The target is pyridoxamine 5'-phosphate oxidase from Aquificota.

Target sequence: MLPKELFDLMRELSIFPAVLATVDAGGDMHQTFITWLYPIEQNLIRMALSSNSKSAQNMIQTQKASLFFFAPNTAIACYGSVRLVKERIESVKFPVNVFEMEVQKVENCLFPGGTVLGVVPFMHTGNLQKAAELDSLVLEALKG

Starting nanobody, numbered sequentially: EVQLVESGGGLVQAGGSLRLSCVASGIRIRYREIAWYRQPPGNERDWVATIAQGVTRYADSVKGRFTVSRDNAKNTLYLQMNSLEPEDTATYYCWDYPKMIWGQGTLVTVSS

Here is the predicted structure of the unmutated complex.
């Protein structure tokens, strides 16, 4: 399960940067940066991606993923099974898949003698209001 | 639940300085992406600056003159405005991402 402090922080921030790792049917790995993720429960994480992304295609094919999180005093990998729960978000004008990961393993990746000072610094560089409007629609769909 | 209250506006002559404050409640600003916007009289709100975890970005029109900072203990965001020009006249708002919550604003008037 997600550590309680990380779970609470992710819900407080609503948009939380993470690294998503996936594999295709041939075993080739893919990693990407995502922010559209929300922990419904400590063992249940929803995420949204473009339907055309390599990550979405991989998760449909192999139904497994890993999420890597950085937060204060935290570096963890979550592994689990994923399923497609929405093919699209009706309120969003381009195709976005919603996946749900059941967390099966949590690995502490923080080594002795070092620590993480904060969350991954992230900032919108375009129109912030338009980004917030889109993100709000996506987050609503992740929660519902 | 989430509230943002701006203060510190007023009348200032061109070339002068002002420091605006945005006091937040219901959120911890330490980890938030928070922006300053301004609305000149009769115009739409324009982006001024954004801060996220100690990283700041500024609109070209204010770069080098305005500085954003925060005090996490007071849960307060600041906008230090120097070398003010008449075109900086506007109501200034802070705005919290992703809640899309505005404060009530604080008026800055820069006389020539």
């Amino acid at each position: 399960m997600l550590p309680k402090e990380l779970f609470d922080l992710m819900r407080e921030l609503s948009i939380f940067p993470a690294v998503l790792a996936t594999v295709d049917a041939g075993g080739d790995m893919h990693q990407t940066f995502i922010t559209w993720l929300y922990p419904i429960e400590q063992n249940l994480i929803r995420m949204a991606l473009s339907s055309n992304s390599k990550s979405a295609q991989n998760m449909i094919q192999t139904q497994k993923a890993s999420l890597f999180f950085f937060a204060p005093n935290t570096a963890i990998a979550c592994y689990g099974s994923v399923r497609l729960v929405k093919e699209r978000i009706e309120s969003v004008k381009f195709p976005v898949n919603v996946f749900e990961m059941e967390v099966q393993k949590v690995e502490n990746c923080l080594f002795p003698g070092g620590t993480v000072l904060g969350v991954v610094p992230f900032m919108h560089t375009g129109n912030l209001q338009k980004a917030a409007e889109l993100d709000s629609l996506v987050l609503e769909a992740l929660k519902g | 639940e989430v509230q943002l209250v701006e203060s510190g506006g007023g009348l200032v002559q061109a070339g002068g300085s002002l420091r605006l404050s945005c006091v937040a409640s219901g959120i911890r600003i330490r980890y938030r992406e928070i922006a300053w916007y301004r609305q000149p009289p009769g115009n739409e709100r324009d982006w001024v600056a954004t801060i996220a975890q100690g990283v700041t970005r500024y609109a070209d029109s204010v770069k080098g003159r305005f500085t954003v900072s925060r005090d996490n203990a007071k849960n307060t965001l600041y906008l230090q405005m120097n070398s003010l020009e008449p075109e900086d006249t506007a109501t200034y708002y802070c705005w919290d991402y992703p809640k899309m919550i505005w404060g009530q604003g604080t008026l800055v008037t820069v006389s020539s």

All structures and binding changes here are computed by a model rather than measured.

## Variant 1

Problem: With Arg28Tyr, Glu33Asp and Tyr97Arg, does the binder hold the target any differently?

Solution: Yes, its predicted hold weakens. Binder Glu33 touched target Met123, His124 and Leu128 and hydrogen-bonded to His124; the shorter Asp33 makes no lasting contact. Tyr28 gives up a salt bridge to target Glu12, although binder Arg32 forms one, and Arg97 pairs with target Asp135. Lost reach at position 33 is a plausible cause, but is not isolated.

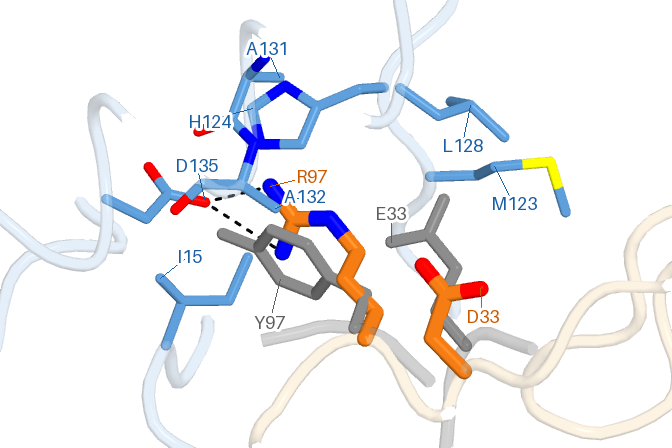
Tyr97Arg and Glu33Asp near target His124 and Asp135, with old side chains gray, new ones orange and target residues blue. The close-ups each come from a single predicted structure, whose polar contacts are dashed; a bond that most other predictions lack is treated as absent in the text.

## Variant 2

Problem: How do Arg57Lys and Tyr97Asp affect the bound state?

Solution: Its modelled stability is about the same. Lys57 still touches target Met123 but loses arginine's hydrogen bonds to the target backbone. Asp97 sheds most of tyrosine's contacts and brings a like charge near target Asp135. The contacts do not explain this tolerance. The starting design remains the current lead.

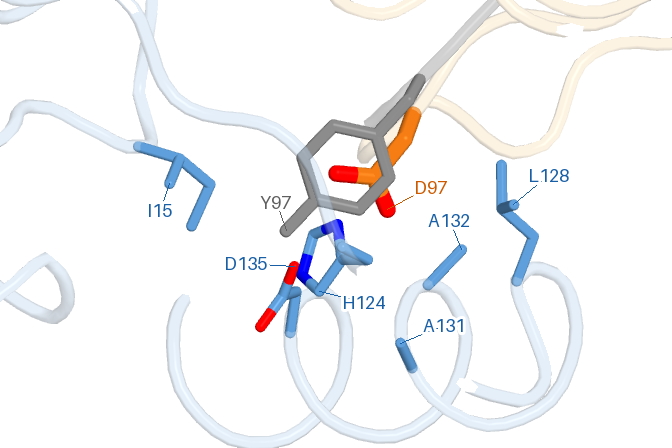
Tyr97Asp near target Ala132 and Asp135.

## Variant 3

Problem: Should we worry that Arg32Leu might wreck binding?

Solution: No, it is predicted to leave binding much as it is. In CDR1, Arg32 hydrogen-bonded to the backbone of target Glu12, whereas leucine only grazes target Leu13. A new hydrogen bond from binder Lys99 to target Ser14 may compensate. The mutation is not kept.

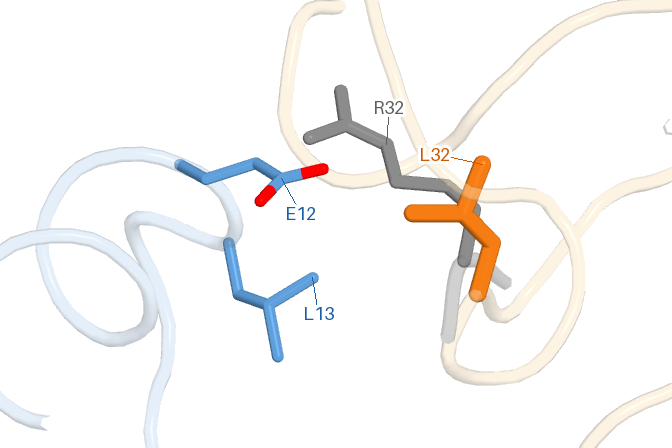
Arg32Leu beside target Glu12 and Leu13.

## Variant 4

Problem: How does the variant with Ile51Leu, Arg57Lys and Met100Gln rank against the current lead?

Solution: Above it in predicted binding, so all three mutations carry forward. In CDR3, Met100 rested against target Ala132 and Glu133; glutamine's amide adds a hydrogen bond to the Ala132 backbone. Binder Tyr97 also gains bonds to the backbone of target Ala131 and Ala132. Leu51 has no stable contact and Lys57 touches less than arginine did, so the gain may arise along that target helix, though no mutation is isolated.

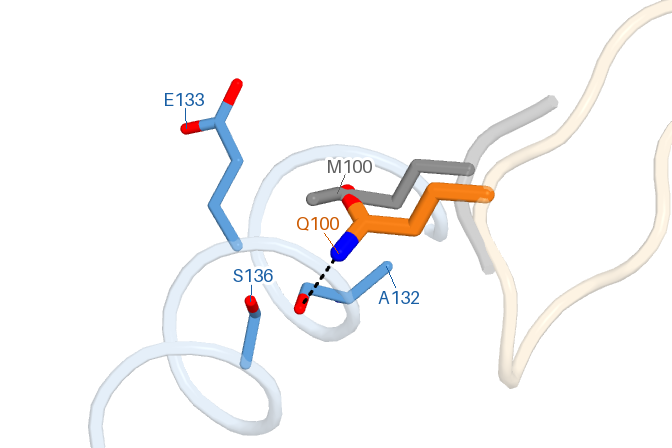
Met100Gln beside target Ala132, Glu133 and Ser136.

## Variant 5

Problem: Are Arg28Glu and Tyr31Arg likely to make the binder stickier?

Solution: No, it is predicted to be less sticky. Glu28 loses the salt bridge and backbone hydrogen bond to target Glu12. Tyr31 lay against target Leu9, Leu13 and Pro72, while Arg31 merely brushes the leucines. This hydrophobic patch probably suits a ring better than a charge.

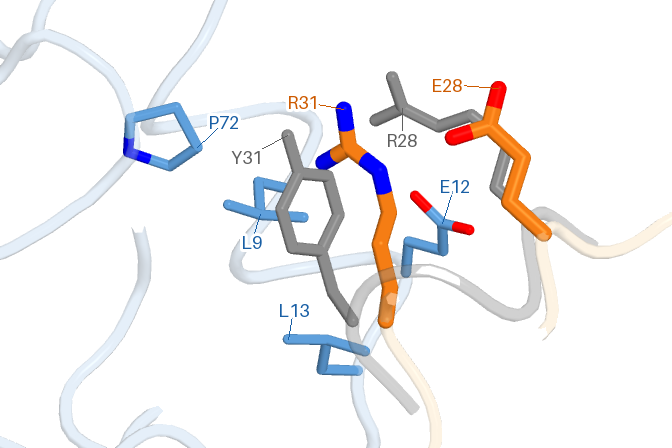
Tyr31Arg and Arg28Glu near target Leu9, Glu12, Leu13 and Pro72.

## Variant 6

Problem: If we swap in Val55Thr and Tyr97Gln, does the binder's hold change?

Solution: Yes, it loosens in the model. Thr55 touches target Met123 as valine did. Gln97 stays against target His124 and Ala132 but loses tyrosine's hydrogen bonds and its contacts with Leu128, Ala131 and Asp135. Both mutations reduce hydrophobic surface, and either could be responsible.

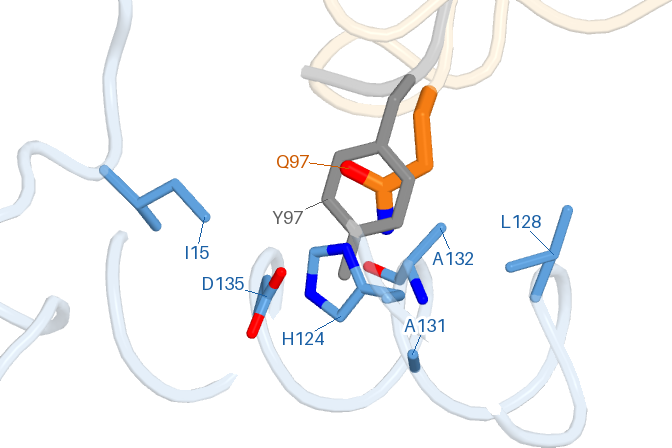
Tyr97Gln near target His124, Leu128 and Ala132.

## Variant 7

Problem: What is the impact of Lys57Leu on the bound state?

Solution: The computed stability is essentially unaltered. Lys57 in CDR2 only skimmed target Met123 and Thr125, and leucine settles against Met123. That extra hydrophobic contact appears to add little, and the current lead keeps lysine.

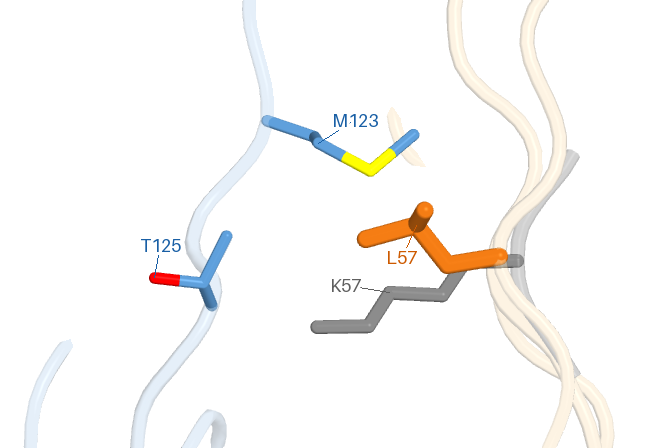
Lys57Leu beside target Met123 and Thr125.

## Variant 8

Problem: Is there reason to fear that Thr50Val and Ala52Leu harm binding?

Solution: Yes, binding is predicted to worsen. Both CDR2 positions still touch target Met123, and Leu52 also reaches target Phe122. However, binder Glu33 loses its packing against target His124 and its bond to that residue's backbone. The bulkier leucine may nudge the target loop out of register.

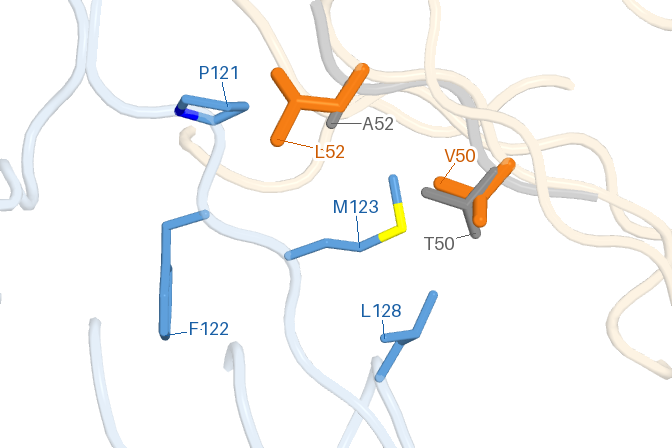
Ala52Leu and Thr50Val near target Phe122 and Met123.

## Variant 9

Problem: Where do Arg28Asn and Thr56Met place the binder relative to the current lead?

Solution: Level with it in predicted binding, and neither is adopted. Asn28 retains only a glancing contact with target Glu12, suggesting that arginine's salt bridge is dispensable. Binder position 56 hardly meets target Met123 with either side chain.

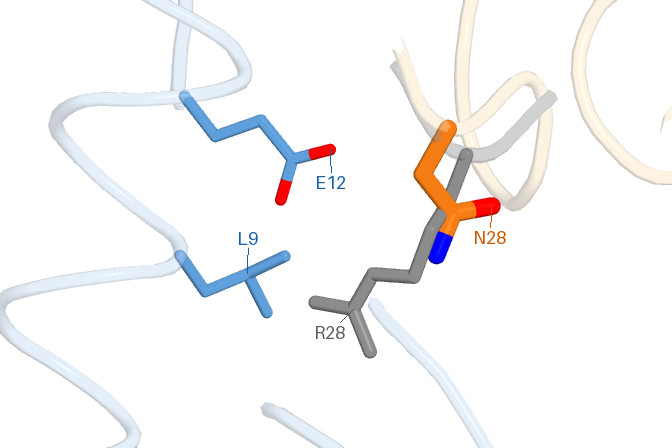
Arg28Asn near target Leu9 and Glu12.

## Variant 10

Problem: Should Lys57Arg and Tyr97Phe make the binder stickier?

Solution: No, predicted binding is about unchanged, and the current lead stands. Phe97 preserves tyrosine's packing, including against target Leu128, without its hydrogen bonds. Arg57 gains a bond to the backbone of target Thr125. Either the tyrosine hydroxyl matters little or the two changes cancel.

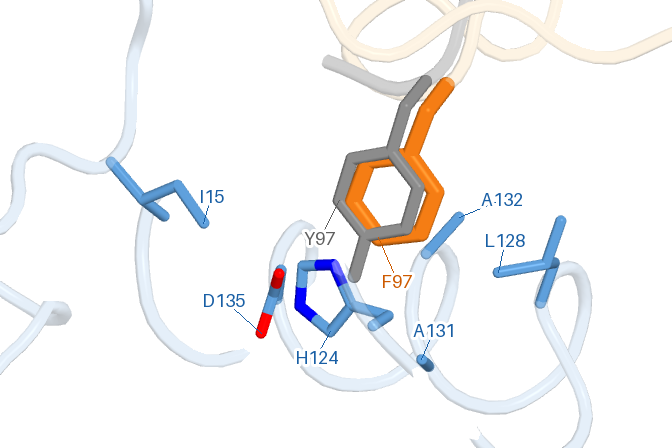
Tyr97Phe near target His124, Leu128 and Asp135.

## Variant 11

Problem: With Ala52Val, does the binder hold on any differently?

Solution: Yes, it is predicted to hold on better, and this becomes the current lead. Both side chains contact target Met123. Valine's two extra methyl groups probably fill the space beside that methionine more snugly, without leucine's longer reach.

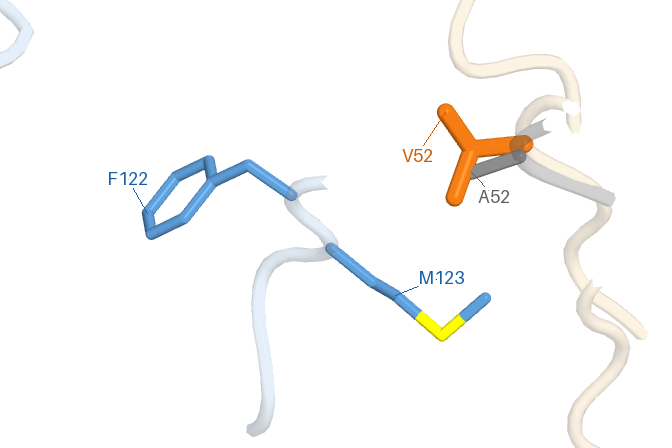
Ala52Val beside target Phe122 and Met123.

## Variant 12

Problem: What do Arg28Gly, Tyr31Arg and Glu33Ser do to the bound state?

Solution: It is greatly destabilised in the model. Gly28 lets go of target Glu12, Arg31 leaves the hydrophobic patch for Glu12, and Ser33 no longer reaches target Met123 or His124. Binder Arg32 and Gln53 also lose bonds to the target backbone. Removing several CDR1 anchors together may explain the size of the drop.

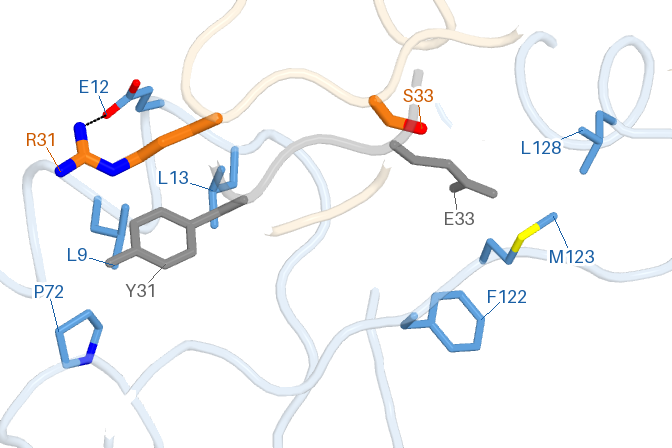
Tyr31Arg and Glu33Ser near target Glu12, Leu13 and Met123.

## Variant 13

Problem: Should we be concerned about Ile27Lys and Gln53Val?

Solution: Yes, predicted binding is far worse. Gln53 in CDR2 hydrogen-bonded to the backbone of target Val119 and touched both Val119 and Pro121. Valine has no polar side-chain group and keeps only Pro121. Lys27 makes fuller contact with target Glu12 than isoleucine did. The lost bond is a likely cause, though Lys27 may contribute.

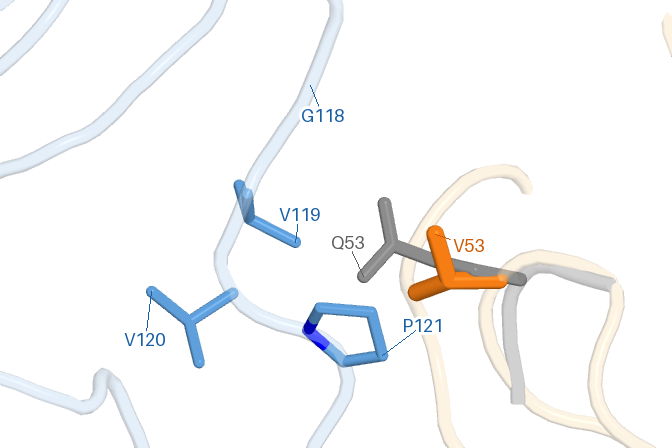
Gln53Val beside target Val119 and Pro121.

## Variant 14

Problem: How should Tyr31Ser with Glu33Leu rank against the current lead?

Solution: Below it in expected binding. Small Ser31 keeps only target Leu13 from the hydrophobic patch. Leu33 touches target Met123 but cannot reproduce glutamate's hydrogen bonds to His124. Lost bulk at one site and lost polarity at the other could both matter.

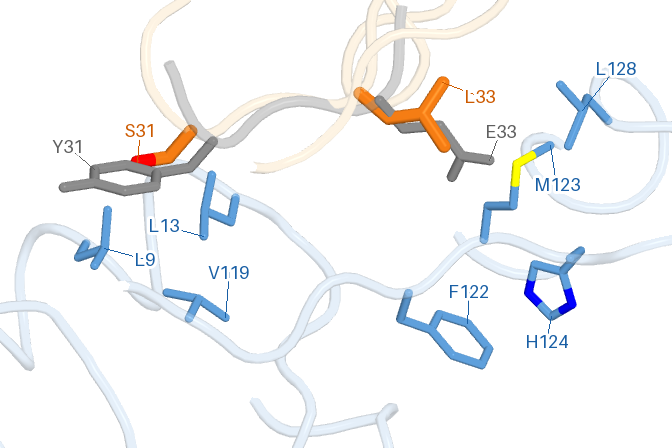
Tyr31Ser and Glu33Leu near target Leu13, Met123 and His124.

## Variant 15

Problem: Is the binder likely to be stickier with Glu33Ile, Val52Leu and Pro98Tyr?

Solution: No, the model makes it less sticky. Ile33 loses the bonds to target His124, and Leu52 shifts from target Met123 to Pro121 and Phe122. Tyr98 lies against target Leu13 and Ile15, where proline scarcely reached, but this apparently cannot offset the losses.

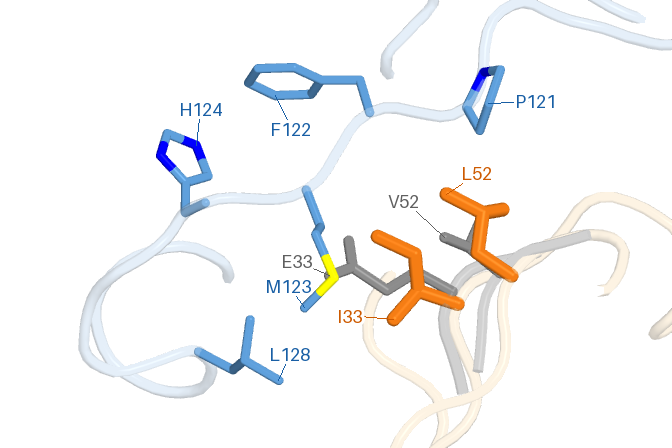
Glu33Ile and Val52Leu near target Pro121, Phe122, Met123 and His124.

## Variant 16

Problem: Does swapping in Arg28Ser and Tyr97Val alter the binder's hold?

Solution: Yes, the predicted hold improves, and both mutations join the current lead. Ser28 keeps the backbone hydrogen bond to target Glu12 without the salt bridge. Val97 retains only target Leu128 from tyrosine's network, and binder Gln100 loses its bond to target Ala132. These reduced contacts do not explain the gain, and neither mutation can be credited alone.

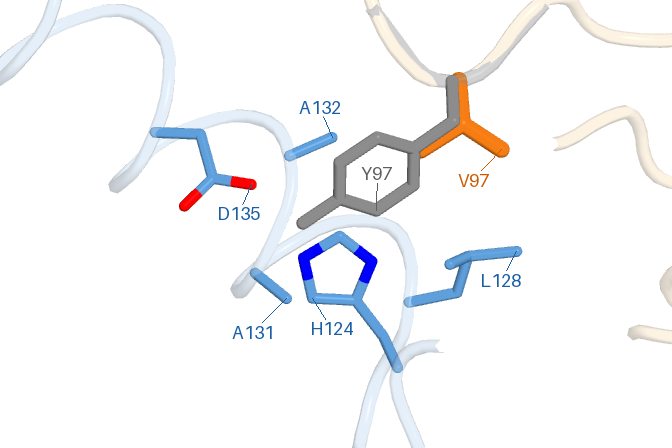
Tyr97Val near target Leu128, Ala132 and Asp135.

## Variant 17

Problem: How would you characterise the effect of Tyr31Leu and Arg32Ser on the bound state?

Solution: It is predicted to be destabilised, so neither is kept. Leu31 touches the same target residues as tyrosine, while Ser32 loses the bond to the backbone of target Glu12. Since Arg32Leu was tolerated, a poorer fit of leucine at position 31 is plausible, but unproven.

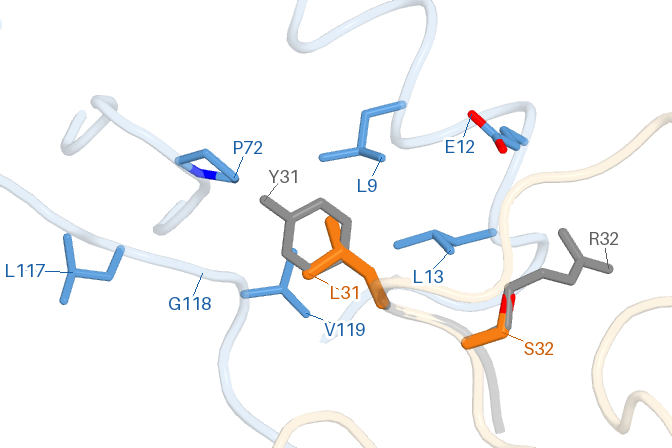
Tyr31Leu and Arg32Ser near target Leu9, Glu12, Leu13 and Val119.

## What the target wants

The best design carries Arg28Ser, Ile51Leu, Ala52Val, Arg57Lys, Tyr97Val and Met100Gln. Its predicted binding is far better than the starting nanobody's, and its interface is modelled with confidence.

Final sequence: EVQLVESGGGLVQAGGSLRLSCVASGISIRYREIAWYRQPPGNERDWVATLVQGVTKYADSVKGRFTVSRDNAKNTLYLQMNSLEPEDTATYYCWDVPKQIWGQGTLVTVSS

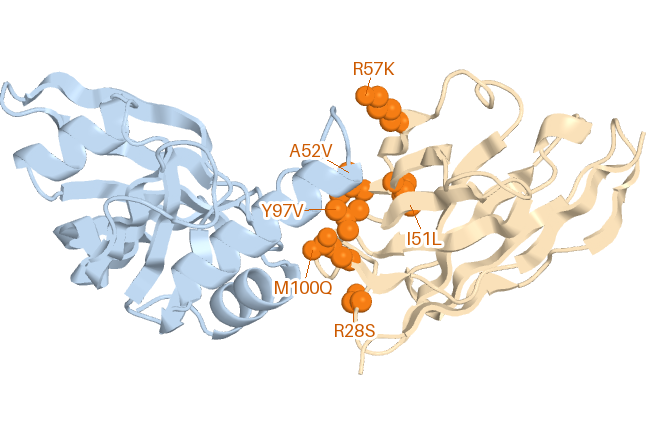
The final complex, with the target pale blue, the binder pale orange and mutated side chains as orange spheres.

The predictions favor a binder that grips the target loop from Val119 to Thr125. Binder Glu33 and Gln53 supply polar groups long enough to bond to its backbone, while compact, hydrophobic Val52 sits against target Met123. They also favor aromatic Tyr31 on the patch formed by target Leu9, Leu13, Pro72 and Val119. Of these preferences, only valine at 52 rests on a single mutation.

Along the target helix from Leu128 to Ala132, binder Trp95, never varied, packs alongside Val97 and Gln100. Neither tyrosine's hydrogen bonds at binder position 97 nor a salt bridge at 28 appears necessary, and position 57 is permissive. Judging from combined mutations, the predictions disfavor shortened or nonpolar side chains at 33, replacing the ring at 31, leucine at 52 and valine at 53.